Reshaping a nanobody against prephenate dehydrogenase

The target was a bacterial prephenate dehydrogenase, possibly just one domain of it: MSIAILGGTGPQGRGLALRFARAGIPVVIGSRDGTRAQSVADELNAQLGGDALIGGKALRDAVVAADEMAILAVPYSAHDATLEAIRDCCPARS

The starting binder was a nanobody of 126 residues: QVQLVESGGGLVQPGGSLRLSCAASGSSFRISDHGWYRQAPGKQRELVAHITSDGSTNYADSVKGRFTISRDNAKNTVYLQMNSLKPEDTAVYYCNEMTLIARLPEVGLAIFRISWGQGTQVTVSS

Here is the predicted structure of the unmutated complex.
Amino acid sequence: MSIAILGGTGPQGRGLALRFARAGIPVVIGSRDGTRAQSVADELNAQLGGDALIGGKALRDAVVAADEMAILAVPYSAHDATLEAIRDCCPARS
Amino acid sequence: QVQLVESGGGLVQPGGSLRLSCAASGSSFRISDHGWYRQAPGKQRELVAHITSDGSTNYADSVKGRFTISRDNAKNTVYLQMNSLKPEDTAVYYCNEMTLIARLPEVGLAIFRISWGQGTQVTVSS
Repeated sequence: MSIAILGGTGPQGRGLALRFARAGIPVVIGSRDGTRAQSVADELNAQLGGDALIGGKALRDAVVAADEMAILAVPYSAHDATLEAIRDCCPARS
Repeated sequence: QVQLVESGGGLVQPGGSLRLSCAASGSSFRISDHGWYRQAPGKQRELVAHITSDGSTNYADSVKGRFTISRDNAKNTVYLQMNSLKPEDTAVYYCNEMTLIARLPEVGLAIFRISWGQGTQVTVSS
């Protein structure tokens, strides 16, 4: 069982990730910036004593990693845009 | 509880066609979004095609014009019609279902159930 937290680099997403990880549930944090998502995941794993229960990926990759649940943890005004980003099969924004 | 079963994969020559089916049971099919993903050996699983509950579609650039996703609400089934197949289309193809189950606007959360099929192999080889 694993959970994706979309927009998980913000305060609410970080808190959710820690709570799930402390309960033994693997979590993947999703962000438009996958490198930042991984850095946040590393920080949170260090707070957990080094168990690597929290991953960080770009939004679409976080959805792929989830096997039961995804949680949007972004402001309500960003829900539609975040959903569109995970539905975009060609995310090249240049 | 939700079960997704893919079928229709197989071995086909380049230029050939296959139609994949994804039959859903125990789900809220009519209100859910569905996607077809693929995973080639040594690669990450990637989105190939997506269809929303209201019928809007989106495709990876590598398959546009060749693949068509569709849904049949009466049969609770999602299809992927794959034409003009190429060796690089060789992969295990997975379907998924994503269903909104709760919005919690006061805390800025929306919760979705995600379900995956077990996958069906597509091999394109001469």

The site centred on a target strand running from M69 to L72, with helices and loops around it. The nanobody's CDR3 lay along this stretch, its residues 110, 112 and 114 forming backbone hydrogen bonds with the target's L72, A70 and E68. Its framework covered the target's V64, while its CDR1 and CDR2 reached the target's R87 and C89. Numbering is sequential along each chain and follows no antibody scheme.

All structures and binding outcomes here were computed, and none was measured. Each variant was built on the best design so far, the incumbent, and compared with it. Replacements always refer to the nanobody.

With A110R, in CDR3, the nanobody was expected to be a much weaker binder. Arginine kept alanine's backbone bond and side-chain contact with the target's L72, but elsewhere the binder's D33 lost its salt bridge to the target's R87, and framework L47 left the target's R87 and C89. A long, charged side chain here may have unsettled the wider interface.

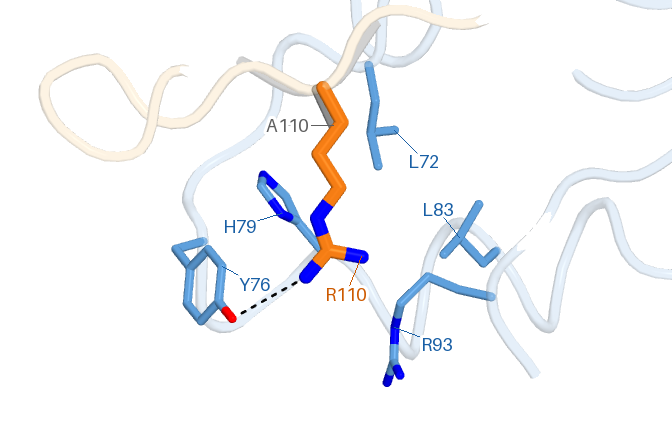
A110R beside the target's L72, Y76 and H79, with the old side chain gray, the new one orange and target residues blue. Throughout, dashed lines are the polar contacts of just the one model drawn; the discussion ignores those that don't recur across predictions.

A110G gave a variant predicted to bind far more weakly. Alanine had rested against the target's L72, whereas the glycine version could not be placed reliably on the target. Glycine removes the methyl group and loosens the backbone, either of which could have hurt a segment that pairs as a strand.

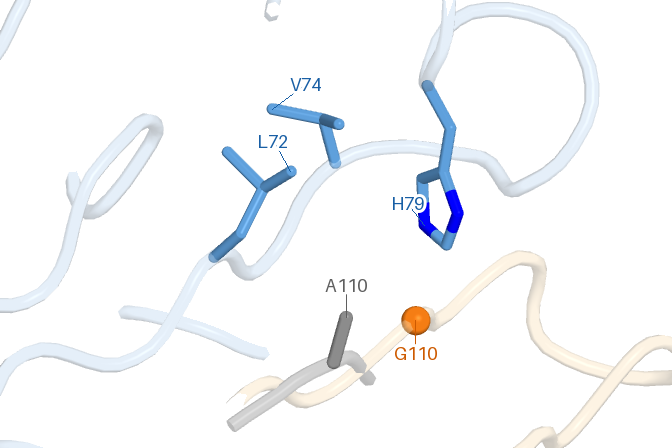
A110G with the target's L72, V74 and H79.

D33A/L109N/I114L was expected to be a much weaker binder. In the incumbent, D33 of CDR1 paired with the target's R87, while in CDR3, L109 touched the target's L16 and A73 and I114 its M69 and A70. The variant's binding arrangement was too uncertain to read, so no single replacement could be blamed.

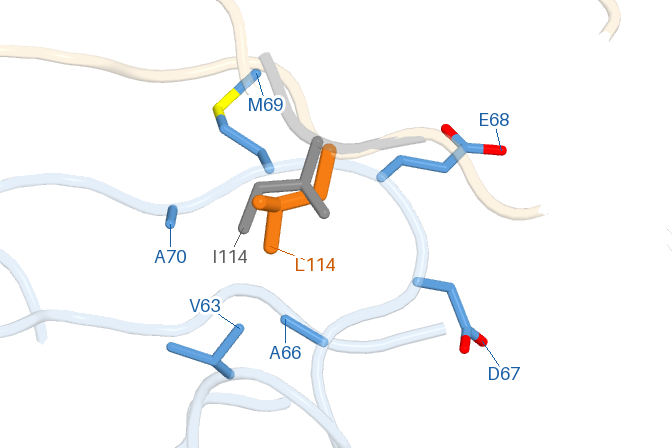
I114L near the target's E68, M69 and A70.

F112L, in CDR3, was expected to make a stronger binder. Leucine retained the backbone bond to the target's A70 and phenylalanine's contacts with the target's L72 and L83, and added side-chain contact with A70. The binder's R103 also gained a salt bridge to the target's D80, though its I114 lost touch with the target's M69. The smaller, more flexible side chain probably fitted better between strand and helix. This variant became the incumbent.

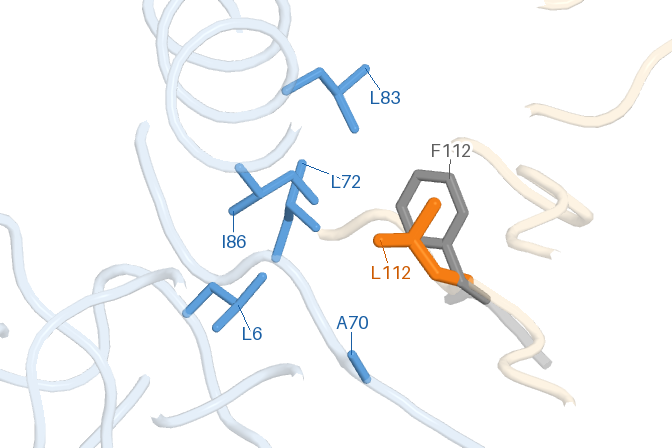
F112L among the target's A70, L72 and L83.

For V107L/A110L/L112F, the prediction was a much weaker binder. Position 107 kept its backbone bond to the target's Q12, and the new L110 reached the target's H79 and L83, but the restored F112 lacked leucine's contacts with the target's L72 and L83. The nanobody shifted, breaking the salt bridge from its D33 to the target's R87. The larger residues at 110 and 112 may have competed for space.

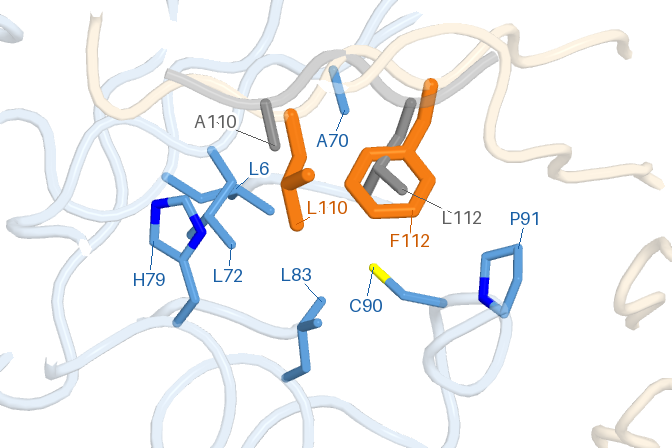
L112F and A110L with the target's A70, L72, H79 and L83.

M98V/P105K/I114Y, all in CDR3, was expected to bind much more weakly. Valine lost methionine's contact with the target's I86, lysine stayed against the target's Y76 as proline had, and tyrosine spread from the target's A70 onto V63 and E68. The binder's N58 also let go of the target's C89. Losing hydrophobic reach at 98 and adding bulk at 114 were both plausible costs.

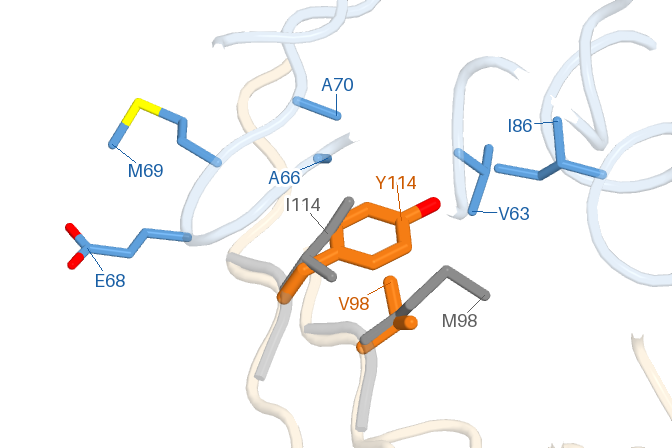
I114Y and M98V with the target's V63, E68, A70 and I86.

A110L alone left the expected binding about the same. Leucine preserved alanine's interactions with the target's L72 and extended to the target's H79, while the binder's R103 lost its hydrogen bond to that histidine. There was evidently room for a larger uncharged residue, but the gain and loss may have cancelled.

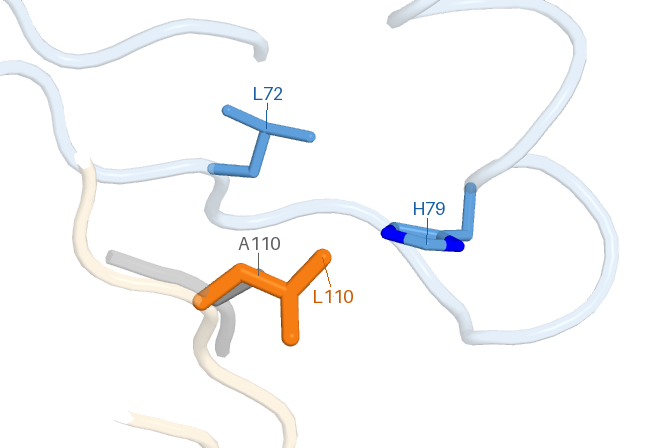
A110L next to the target's L72 and H79.

P105A was expected to be a comparable binder. Alanine lay against the target's Y76 just as proline had, although the binder's D61 lost contact with the target's C90. Proline's rigid ring seemed dispensable at this point in CDR3.

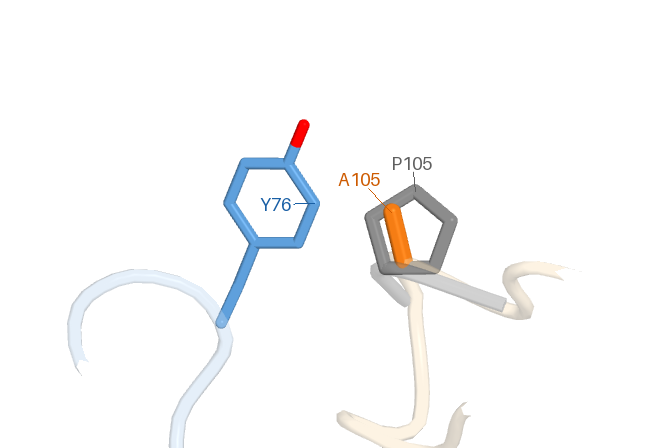
P105A against the target's Y76.

V107L likewise made little difference to predicted binding. Both residues bonded to the target's Q12 through their backbone, which would explain the tolerance. Since neither V107L nor A110L had hurt alone, the earlier setback with V107L/A110L/L112F probably came from the phenylalanine or from the combination.

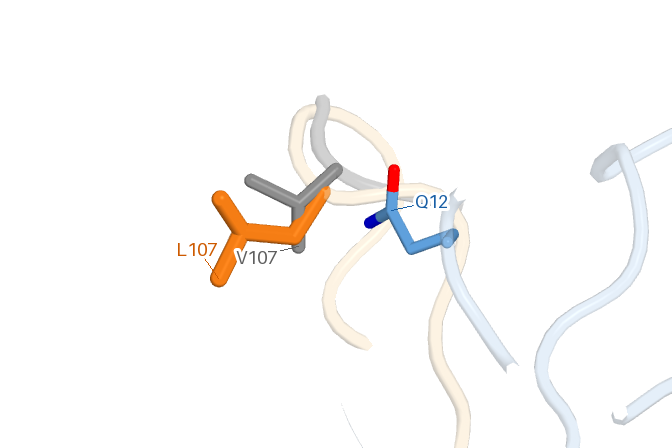
V107L beside the target's Q12.

A much weaker binder was expected from N58M/G108S/I111N. In CDR2, asparagine had hydrogen-bonded to the backbone of the target's C89; methionine lost that bond and lay against the target's R87 and D88. In CDR3, serine touched the target's P75, where glycine had only grazed the nearby residues, and N111 put a polar group against the target's hydrophobic M69 in place of isoleucine. The changes at 58 and 111 both looked costly, but their effects could not be separated.

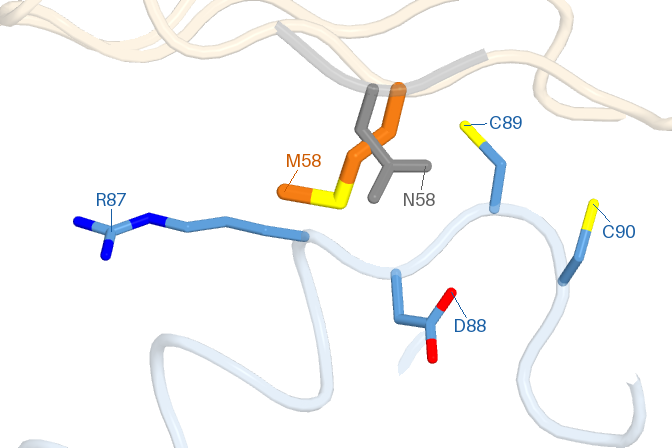
N58M with the target's R87, D88 and C89.

L109N was expected to be a weaker binder. Leucine had nestled against the target's Q12, L16 and A73, and asparagine gave these up for contact with the target's I71. A polar amide was probably a poor match for this largely hydrophobic patch.

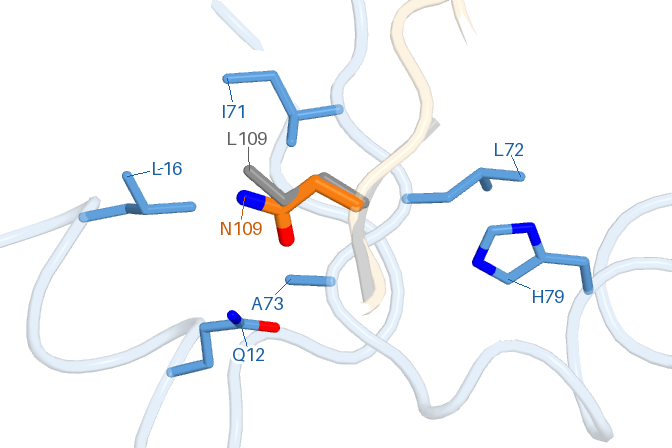
L109N among the target's Q12, L16, I71 and A73.

With S56R/G108N/I114V, the expectation was a stronger binder. In CDR2, serine had made no lasting contact, whereas arginine formed a salt bridge with the target's E84, despite lying near the target's positively charged R87. N108 met the target's P75 and hydrogen-bonded to the backbone of its Y76, where glycine had offered little. V114 kept the backbone bond to the target's E68 and traded contact with A70 for A66. Any of these could have contributed, and all three were carried forward in the new incumbent.

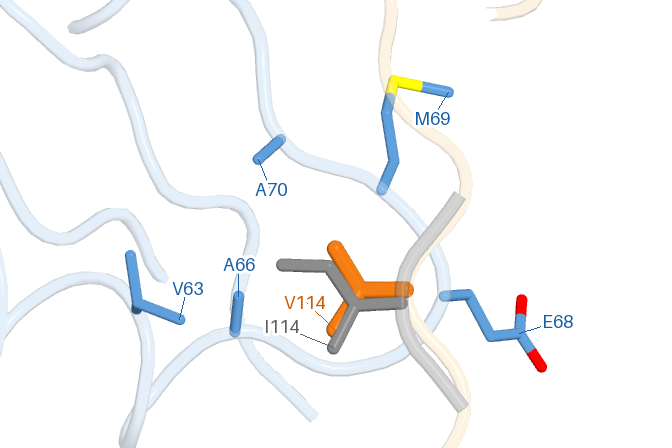
I114V with the target's A66, E68 and A70.

N58V produced what was expected to be a weaker binder. Valine still touched the target's C89 but could not replace asparagine's hydrogen bond to its backbone, and the binder's M98 lost contact with the target's V63. This suggested that the amide at 58 supplied something hydrophobic contact could not.

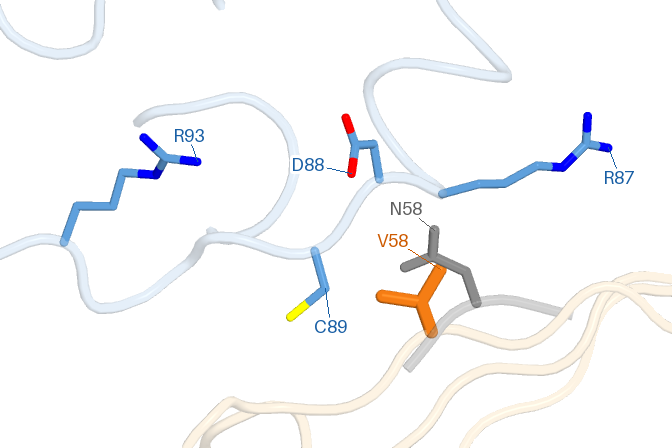
N58V near the target's D88 and C89.

L109I was predicted to bind about as well as the incumbent. Isoleucine only brushed the target's L16, I71, L72 and H79, where leucine had sat firmly against Q12, L16 and A73. The looser contacts did not explain the unchanged outcome, but set beside L109N, it suggested that hydrophobic character mattered more than exact shape.

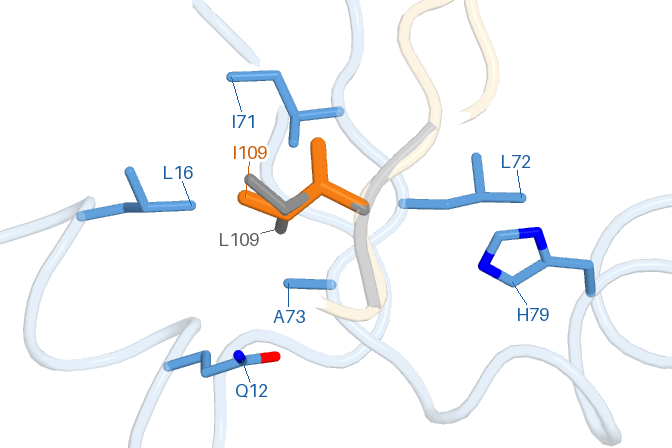
L109I with the target's Q12, L16, I71 and A73.

D33W/L109I/L112W was expected to be a far weaker binder. W33 exchanged the salt bridge to the target's R87 for contact with its L83, while I109 still reached the target's L16 and A73. W112 held the backbone bond but lost leucine's side-chain contacts with the target's A70, L72 and L83, and the binder's N58 came off the target's C89. Because L109I had been tolerated alone, one or both tryptophans were the likelier cause.

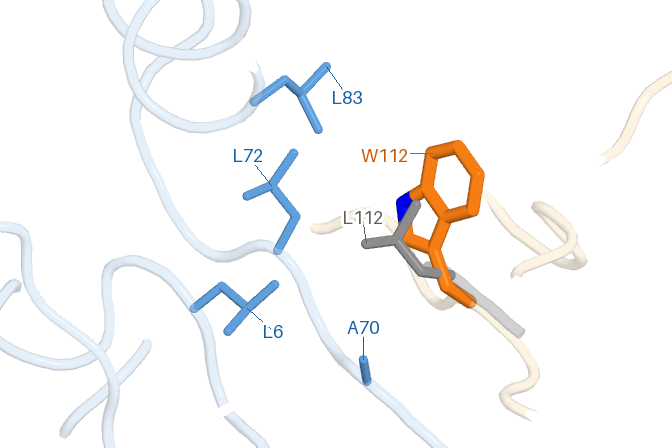
L112W beside the target's A70, L72 and L83.

A110T yielded a variant expected to be a stronger binder. Threonine kept alanine's interactions with the target's L72, and both touched and hydrogen-bonded to the target's H79. The binder's R103 moved its hydrogen bond from that histidine to the target's Y76, and the backbone of its N108 gained one to H79. Leucine had also reached H79, without benefit, so the hydroxyl on a compact side chain probably made the difference. This variant took over as the incumbent.

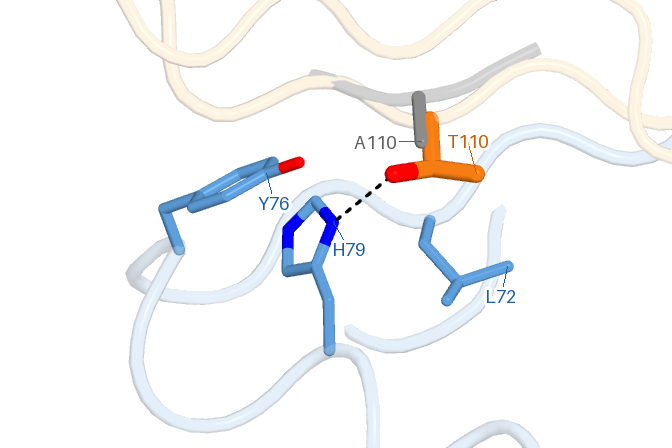
A110T with the target's L72, Y76 and H79.

Weaker binding was expected of N58L/Y59H/V114L. L58 touched the target's D88 and C89 but lacked asparagine's hydrogen bond, and H59 in CDR2 lost tyrosine's faint contact with the target's C89 and C90. L114 spread over the target's V63, A66, E68 and M69 while leaving A70. The broader contact brought no net benefit, and the result was consistent with N58V, though it did not isolate position 58.

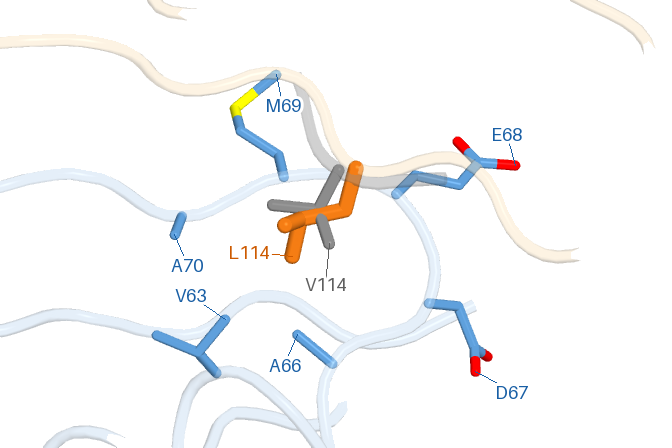
V114L among the target's V63, A66, M69 and A70.

H50Y/N58R/L112N was expected to be a much weaker binder. Y50 in CDR2 leaned on the target's R87 as histidine had, and R58 abandoned the target's C89 for a salt bridge with its E84. N112 added a hydrogen bond to the backbone of the target's A70 but surrendered leucine's contacts with A70, L72 and L83. The new polar interactions apparently could not make up for what was lost.

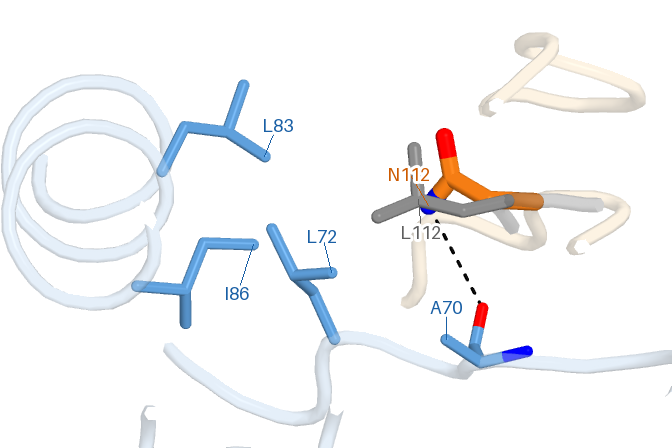
L112N with the target's A70, L72 and L83.

The best design overall carried S56R/G108N/A110T/F112L/I114V. It was expected to be a much stronger binder than the starting nanobody, and its interface was predicted with confidence. Its sequence was: QVQLVESGGGLVQPGGSLRLSCAASGSSFRISDHGWYRQAPGKQRELVAHITSDGRTNYADSVKGRFTISRDNAKNTVYLQMNSLKPEDTAVYYCNEMTLIARLPEVNLTILRVSWGQGTQVTVSS

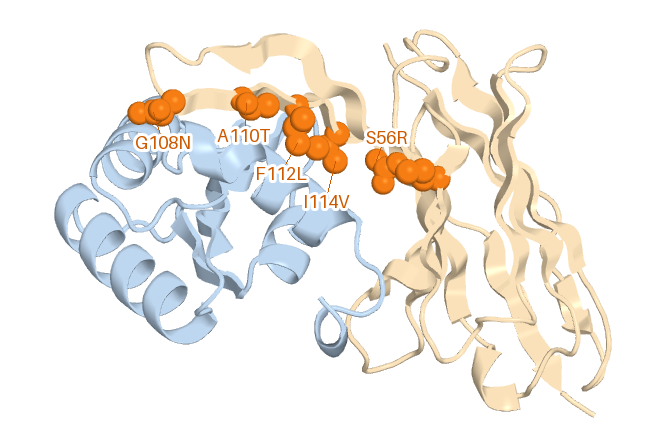
The whole final complex, with the target pale blue, the binder pale orange and the side chains that differ from the start as orange spheres.

The predictions favored a binder whose CDR3 paired with the target's strand through the backbone at 110, 112 and 114, with side chains sized to their surroundings. At 110 they preferred threonine, small and able to hydrogen-bond to the target's H79. At 112 they preferred leucine, against the target's A70, L72 and L83, and at 109 a hydrophobic residue facing the target's L16 and A73. Binder positions 105 and 107 tolerated modest changes.

Around that core, the predictions favored the binder's N58 bonding to the backbone of the target's C89. The best design also paired its D33, R56 and R103 with the target's R87, E84 and D80, and covered the target's V64 with framework residues, though none of these positions was varied alone. R56, N108 and V114 were supported only as a group. The choices to avoid, on these predictions, were glycine or arginine at 110, a polar amide at 109 and the loss of the hydrogen bond at 58. Aromatic bulk at 112 was also disfavored, and so, less certainly, was a polar residue there.